Substitutions in a nanobody directed at a Devosia DUF6894 family protein

The starting design is a nanobody (VHH) of 126 residues, and its target is a DUF6894 family protein from Devosia, possibly a single domain of it. All structures and binding outcomes here are computed, and none has been measured experimentally.

Target sequence: MSVFYFDVVQNGDLEIDHVGIECRNIEHAQAEAQRAAMEMAMELGASELVLKIVVADQNYRQVLWLTIMIASGEIQPLAETRH

Starting design: QVQLQESGGGLVQAGGSLTLSCAVSGLNIFLFAMGWFRQAPGKEREFVAAIFRSDGSTYYTDSVKGRFTISRDNAKNTVFLQMNSLKPEDTAVYYCAAARTTNIDGLYPPEDYNYWGQGTQVTVSS

The predicted pose of the binder on its target:
């Protein structure tokens, strides 16, 4: 068991984790980051989103990161392509 | 170890106000949905209010809308419940809770919450 820190960058805005979460190992910390990122993305419901979580260990060394990106756009037909 | 510690409860006259606080250790509140529940004697624990982790959207049970306000301070890792225009029907033990999963329609049964505080008594006298 060790404490991991989860800094969040959401559309350029940084939230530094000064508290941390006790996890069994780095794999547990990765799962926690994945869950949190997915839940945050779902809550926002945005058509465009850049959400990054950086995980640091108990010595404040960055050990993993993940990013969720959502982008969308209309497809503009060109020369009436048939499929 | 995750600990949620409520404070600010007490005895207040009807029409009065109280602010409840929930100091959290062992997790950061901005990665969780945070909520308040209450339990009156002989009744089930019922949902009062919740605040989402990302955009801070809030949800309230109908009986407290316009009177209660949930808020948070991420720097202090603390959640608040401002209770105004208190009624005797608001008398209960109030619990702070944290949920890993978000219910986006605002309905939060107690079984969705993973971490709970010990509760603080609020008593509203006529």
């Amino acid at each position: 068991m060790s404490v991991f820190y989860f800094d969040v960058v959401q559309n350029g805005d940084l939230e530094i984790d000064h508290v941390g979460i006790e996890c069994r190992n780095i794999e547990h910390a990765q799962a926690e980051a994945q869950r949190a990122a997915m839940e945050m993305a779902m809550e926002l419901g945005a058509s465009e989103l850049v959400l990054k979580i950086v995980v640091a260990d108990q010595n404040y060394r960055q050990v993993l990161w993940l990013t969720i990106m959502i982008a969308s756009g209309e497809i503009q037909p060109l020369a009436e392509t048939r499929h | 170890q995750v600990q949620l510690q409520e404070s600010g409860g007490g005895l207040v006259q009807a029409g009065g106000s109280l602010t409840l606080s929930c100091a959290v250790s062992g997790l950061n509140i901005f990665l969780f949905a945070m909520g308040w529940f209450r339990q009156a004697p002989g009744k089930e624990r019922e949902f009062v209010a919740a605040i989402f982790r990302s955009d801070g959207s809030t949800y309230y049970t109908d009986s407290v809308k316009g009177r209660f306000t949930i808020s948070r301070d991420n720097a202090k890792n603390t959640v608040f419940l401002q209770m105004n225009s208190l009624k005797p029907e608001d008398t209960a033990v109030y619990y702070c809770a944290a949920a890993r999963t978000t219910n986006i329609d605002g309905l939060y049964p107690p079984e969705d919450y993973n971490y709970w505080g010990q509760g603080t008594q609020v008593t509203v006298s006529s």

Residues are numbered sequentially along each chain, without an antibody numbering scheme. The binder sits across a largely acidic surface of strands and helix. In CDR1, N28 hydrogen-bonds to target D17, F30 lies on target V8, E15 and D17, L31 on target F6 and A36, and F32 on target I21. In CDR2, F52, R53 and S54 gather around target E43, with R53 forming salt bridges to target E39 and E43. In CDR3, R100 pairs with target E32 and T102 hydrogen-bonds to target E39 and E43. Each round makes substitutions in the binder's parent sequence, meaning the best design so far.

Round 1. Binding is examined for R53G/T102S, and the prediction is a large loss relative to the parent sequence. No reliable bound structure emerges. Glycine removes the CDR2 side chain that pairs with target E39 and E43, while serine removes a CDR3 methyl group near target E43. The lost charge is a plausible cause, but the two effects are not separated.

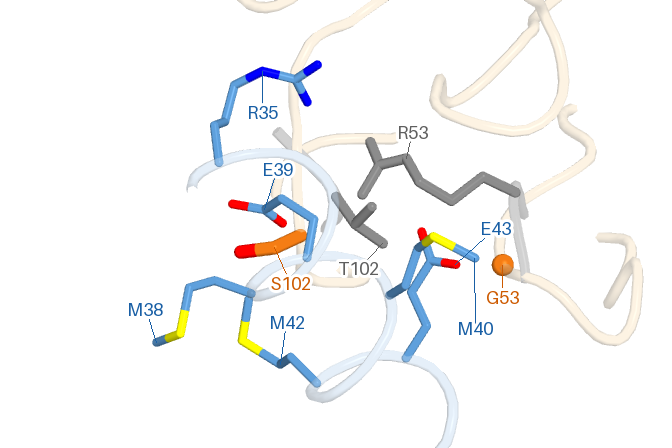
R53G/T102S overlaid on the parent pose near target E39, M40 and E43, with old side chains gray, new ones orange and target residues blue, as in all close-ups. These views use one predicted model apiece and draw its polar contacts as dashes; a bond that most other predictions lack is treated as absent in the text.

Round 2. Versus the parent sequence, F30L/F52R is probably the stronger binder. In CDR1, L30 keeps the contact with target E15 but gives up those with target V8 and D17. In CDR2, R52 rests against target E43 as phenylalanine did and adds a hydrogen bond to its backbone. A positive, hydrogen-bonding side chain should suit this acidic patch, although either substitution could supply the gain. Both are carried forward.

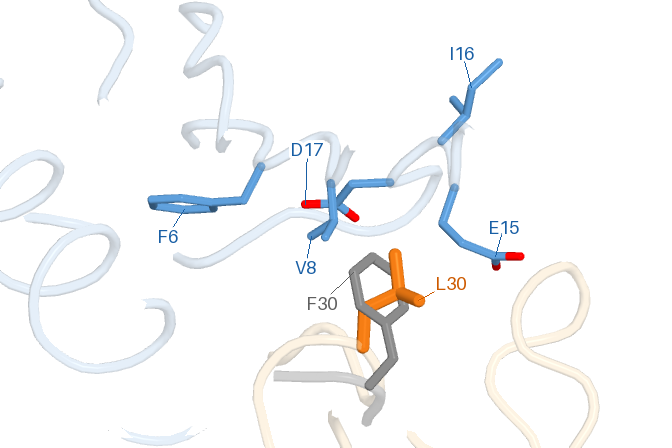
F30L beside target V8, E15 and D17.

Round 3. Adding R53W should make binding much weaker. The parent's R53 lies along target E39, M40 and E43 and forms a salt bridge with E43, whereas the variant cannot be placed with confidence. Tryptophan offers ample surface but no charge, suggesting that this position needs arginine's charge, its flexible shape or both.

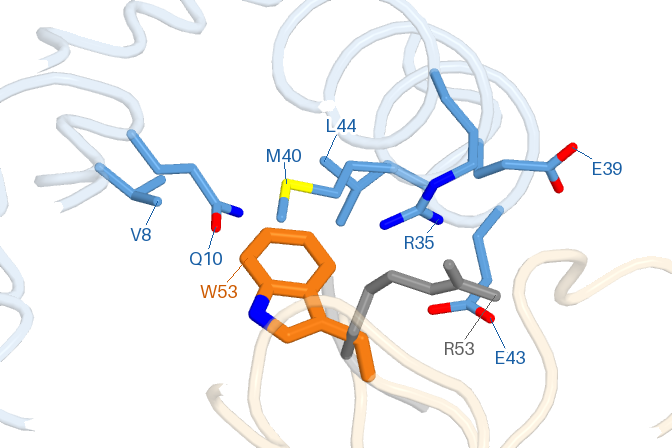
R53W among target E39, M40, E43 and L44.

Round 4. The L30R variant is predicted to bind the target far better. Leucine contacts only target E15. Arginine forms a salt bridge with that glutamate, hydrogen-bonds to target Q10 and recovers the packing on target V8, and the backbone of binder S54 also bonds to target Q10. Arginine appears to fit both characters of this strand surface, with an aliphatic stem for the valine and a charged tip for the polar residues. L30R joins the parent sequence.

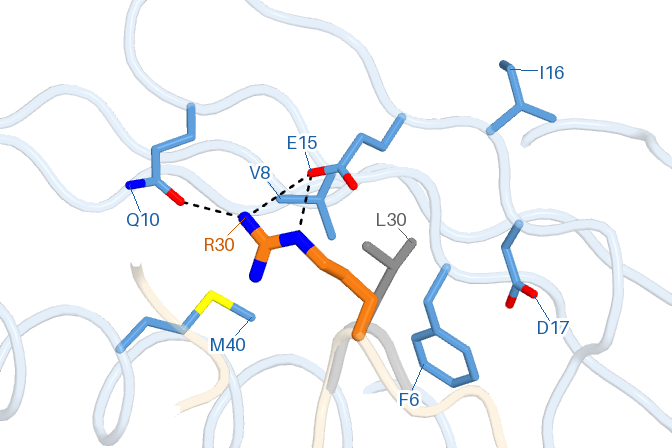
L30R with target V8, Q10 and E15.

Round 5. Modelled in complex with the target, L31K/R52L is seemingly a much weaker binder, with no dependable pose. Lysine brings a charge to the nonpolar patch of target F6 and A36 that L31 covers. Leucine at 52 cannot make arginine's hydrogen bond to the target E43 backbone. Either mismatch could contribute.

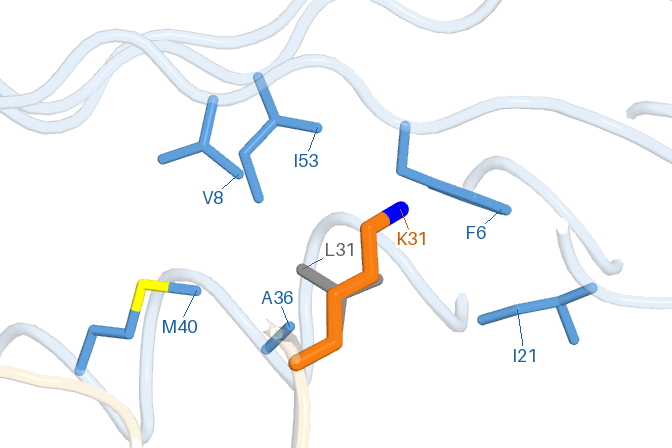
L31K overlaid on the parent pose near target F6, A36 and M40.

Round 6. For L27I, the computed result is parity with the parent sequence. Both isomers only graze target V19, G20 and I21, so moving the branch point at this CDR1 position probably matters little. Elsewhere, binder T102 gains packing on target E43 and binder R53 loses its salt bridge to target E39. The substitution is not retained.

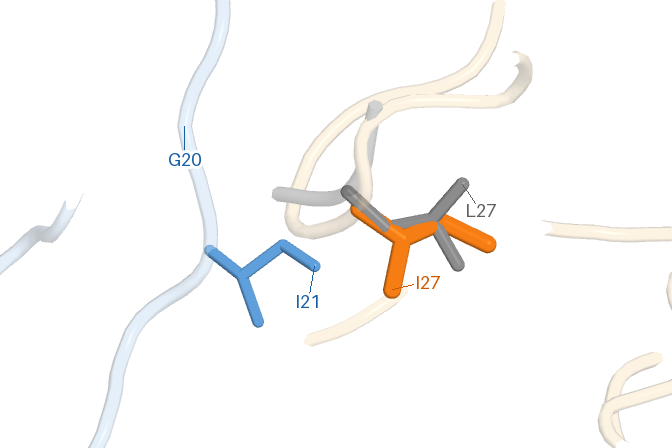
L27I next to target G20 and I21.

Round 7. Against the parent sequence, R53G/R100S is probably a far weaker binder. The model finds no convincing placement. The variant lacks both the R53 salt bridges to target E39 and E43 and the R100 salt bridge to target E32. Serine does remove a positive charge from beside target R35, but any relief is evidently insufficient.

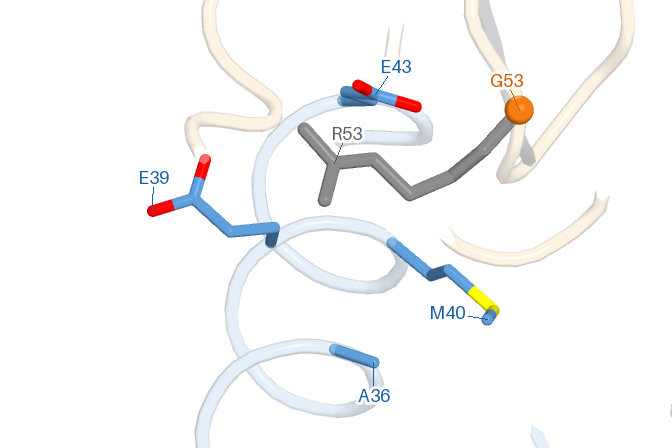
R53G overlaid on the parent pose near target E39, M40 and E43.

Round 8. Introducing L31A/R53N should weaken binding greatly, and the bound arrangement becomes uncertain. Alanine is probably too short to cover target F6 and A36 as leucine does. Asparagine can donate hydrogen bonds but lacks arginine's reach and charge toward target E39 and E43. The loss cannot be assigned to one site.

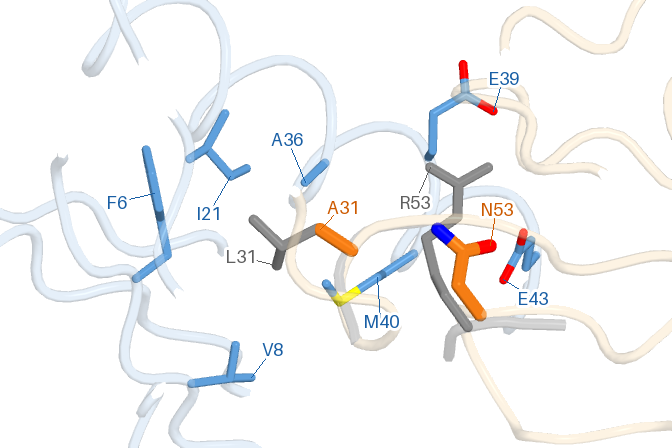
L31A/R53N overlaid on the parent pose near target F6, A36, E39 and E43.

Round 9. The R52S/N103D variant is expected to bind much worse, and it yields no trustworthy complex. Serine removes the long side chain that reaches target E43. N103, in CDR3, has no persistent target contact, but aspartate there adds negative charge. Together the substitutions make the binder less positive, which may be unfavorable against an acidic face.

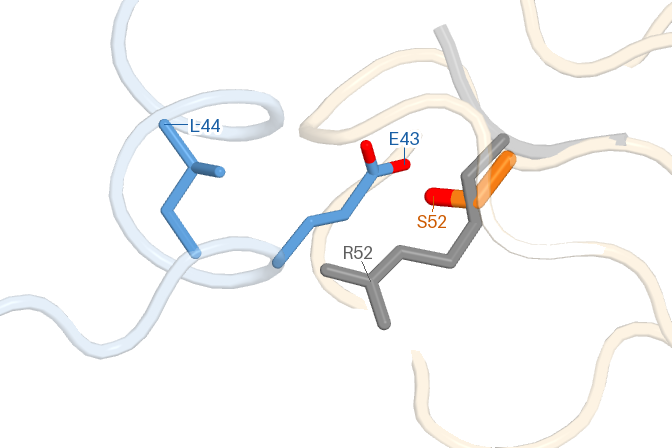
R52S overlaid on the parent pose beside target E43 and L44.

Round 10. In the modelled complex, R30H/S54T appears to be a much weaker binder. H30 still lies on target V8 and E15, but a hydrogen bond replaces the salt bridge to E15, and the bond to target Q10 disappears. T54 keeps serine's contacts with target M40, E43 and L44, yet its backbone also loses target Q10. Contacts gained elsewhere, including binder L31 to target R35, do not compensate. The missing charge and the added methyl group are both possible causes.

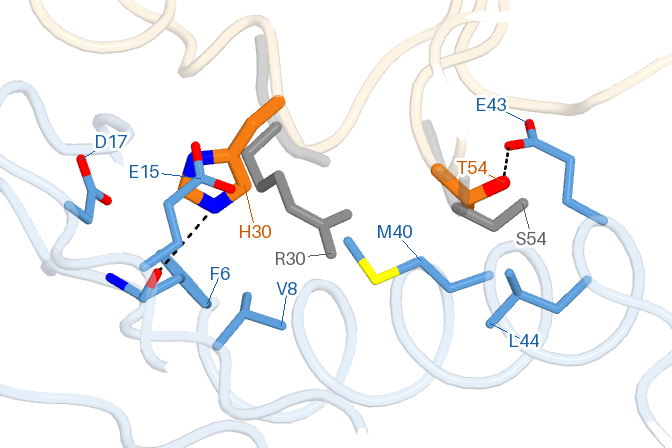
R30H/S54T with target V8, E15, M40, E43 and L44.

Round 11. When L31F is examined, the prediction is a large loss relative to the parent sequence. Leucine's seat on target F6 and A36 gives way to a complex that cannot be modelled reliably. Since phenylalanine is also nonpolar, the likely problem is size or shape, with too little room for a rigid ring between strand and helix.

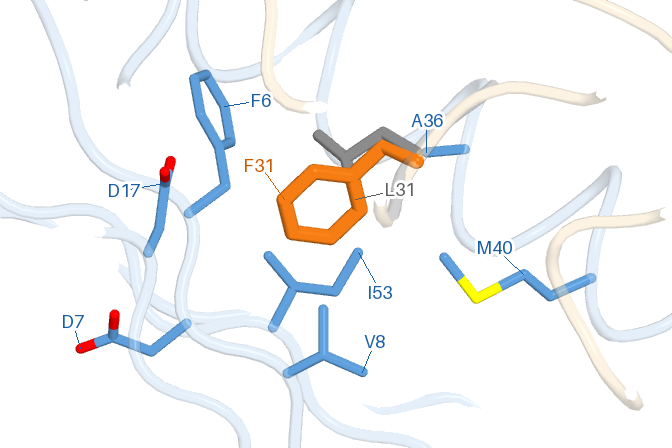
L31F overlaid on the parent pose among target F6, V8, A36 and M40.

Round 12. Compared with the parent sequence, F32H/D55Y is likely to be a far weaker binder. F32 packs against target I21, whereas the more polar H32 leaves it and merely brushes target E32 and R35. Binder N28 shifts its packing from target D17 to I21. In CDR2, Y55 contacts target L44 just as aspartate does. The disturbed CDR1 packing offers an explanation, though tyrosine may share responsibility.

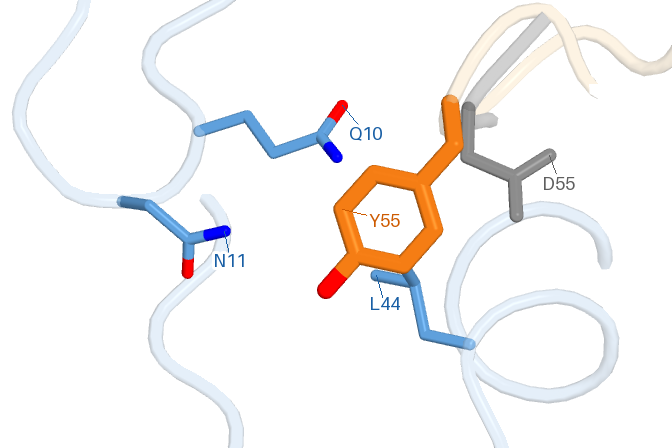
D55Y near target Q10, N11 and L44.

Round 13. Adding L27N/D55Q should make binding weaker. N27 stays at the fringe of target V19, G20 and I21, and Q55 stays on target L44, so the direct contacts do not explain the result. However, binder R52 loses its hydrogen bond to the target E43 backbone, and binder S54 loses its backbone bond to target Q10 and its side-chain bond to target E43. An indirect effect on CDR2 is possible.

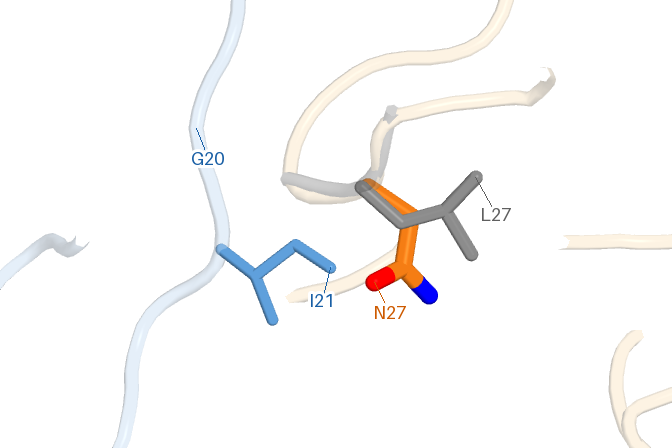
L27N alongside target G20 and I21.

Round 14. The R30W variant is predicted to bind far worse. Tryptophan lies on target E15 and D17 but lacks arginine's salt bridge to E15, hydrogen bond to Q10 and packing on V8. Bonds from binder S54 to target Q10 and from framework N74 to target E15 also vanish. This isolated substitution supports the inference that R30 holds together a polar network that aromatic bulk cannot replace.

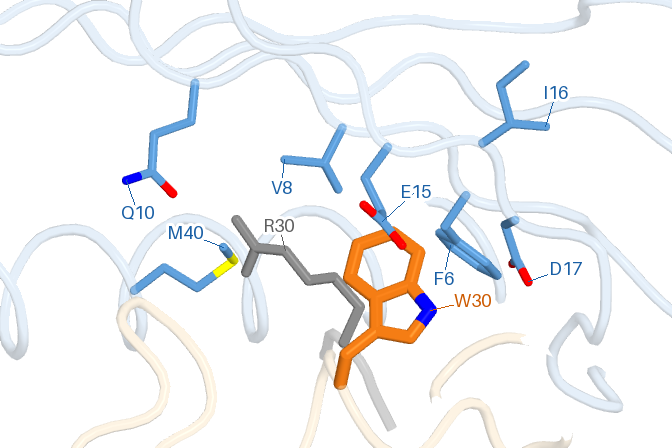
R30W with target V8, Q10, E15 and D17.

Round 15. Modelled on the target, S54Y is seemingly a much weaker binder. Tyrosine preserves the backbone bonds to target Q10 and E43 and extends its packing to target Q10 and L49. It gives up serine's side-chain contacts with target E43, and binder D55 leaves target L44. The ring may crowd a site suited to a small residue, despite touching more of the target.

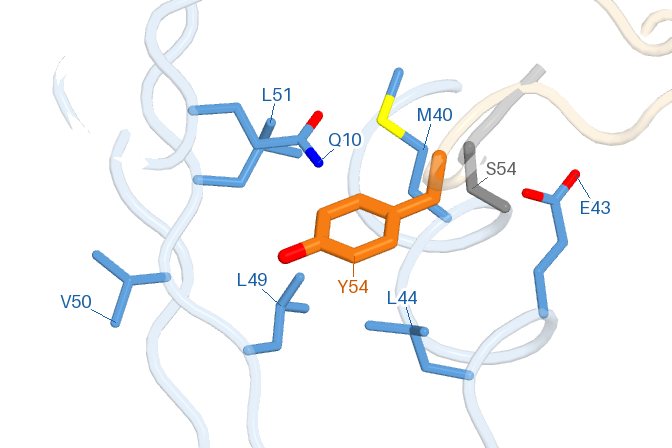
S54Y among target Q10, M40, E43, L44 and L49.

Round 16. For S54N/R100N, the computed outcome is a large loss against the parent sequence. N54 gains a hydrogen bond to the target M40 backbone but loses the backbone bond to target Q10. N100 bonds to target R35 through its backbone and avoids arginine's like-charge approach, but forfeits the salt bridge to target E32. Binder D55 and T101 also lose packing on target L44 and E39, respectively. Crowding at 54 and the missing ion pair could each contribute.

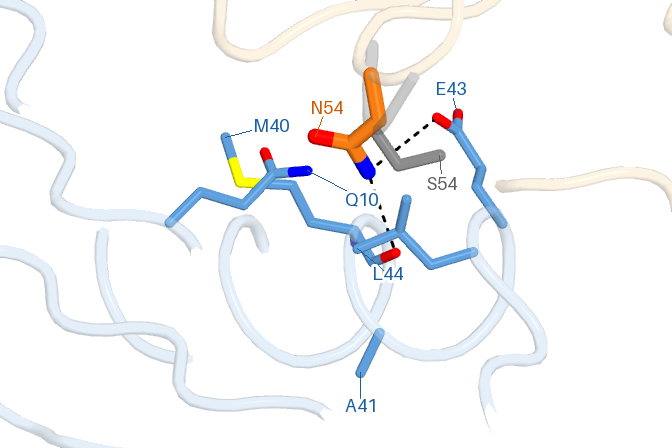
S54N near target Q10, M40, E43 and L44.

Round 17. Versus the parent sequence, D55W/T102Y is probably a much weaker binder. W55 remains on target L44. Y102 keeps threonine's backbone bond to target E39 and adds packing on target E39, M42 and E43. Meanwhile, binder S54 loses its bond to target Q10 and binder T101 leaves target E39. The rings may displace their neighbors, but these modest contact changes do not fully explain the size of the loss.

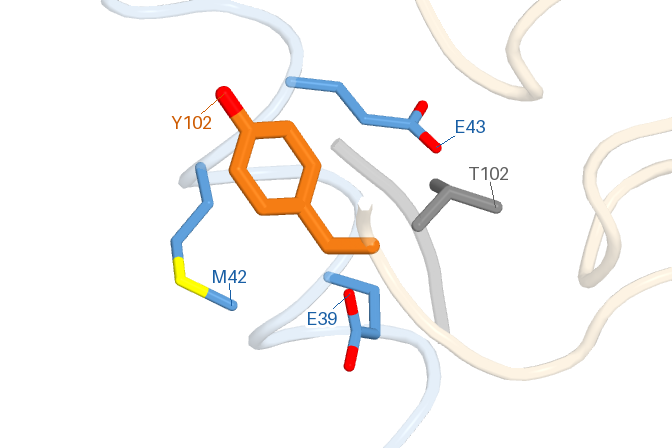
T102Y against target E39, M42 and E43.

Round 18. Adding S54A/T101H should make binding tighter. A54 keeps the backbone bonds to target Q10 and E43 and the packing on target M40 and L44, so serine's hydroxyl appears dispensable in this combination. In CDR3, threonine only packs on target E39, whereas H101 also hydrogen-bonds to it and reaches target R35. Binder R52 loses its bond to the target E43 backbone and binder R53 its salt bridge to target E39, yet the balance is favorable. Neither substitution is tested alone, and both are retained.

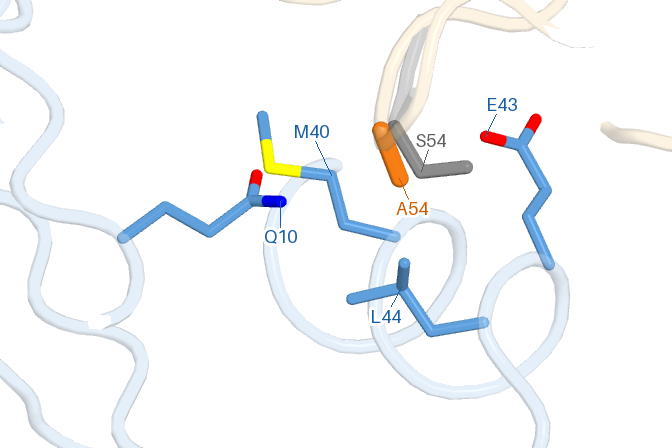
S54A with target Q10, M40, E43 and L44.

The best design overall is the round 18 variant, which differs from the start by F30R/F52R/S54A/T101H. Its interface is modelled with confidence, and it is predicted to bind far better than the starting design.

Final design: QVQLQESGGGLVQAGGSLTLSCAVSGLNIRLFAMGWFRQAPGKEREFVAAIRRADGSTYYTDSVKGRFTISRDNAKNTVFLQMNSLKPEDTAVYYCAAARHTNIDGLYPPEDYNYWGQGTQVTVSS

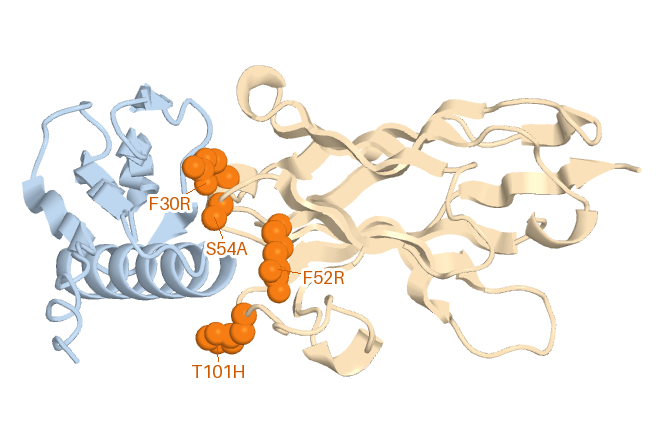
The whole final complex, with the target pale blue, the binder pale orange and side chains that differ from the start as orange spheres.

The predictions favor a binder that meets this target's glutamates with long, positive side chains and covers its nonpolar patches without crowding them. Single substitutions give the clearest support to binder R30 against target V8, Q10 and E15, binder R53 against target E39, M40 and E43, and binder L31 against target F6 and A36. Position 54 appears to need a small residue, alanine or serine, whose backbone can bond to target Q10 and E43. Evidence from paired substitutions is less direct, but favors keeping binder F32 on target I21, R52 beside target E43, R100 paired with target E32 and H101 bonded to target E39. Peripheral position 27 accepts leucine or isoleucine. The predictions disfavor aromatic replacements for binder R30, L31, R53 or the small residue at 54, and every variant that removes one of the interface arginines is predicted to bind much more weakly.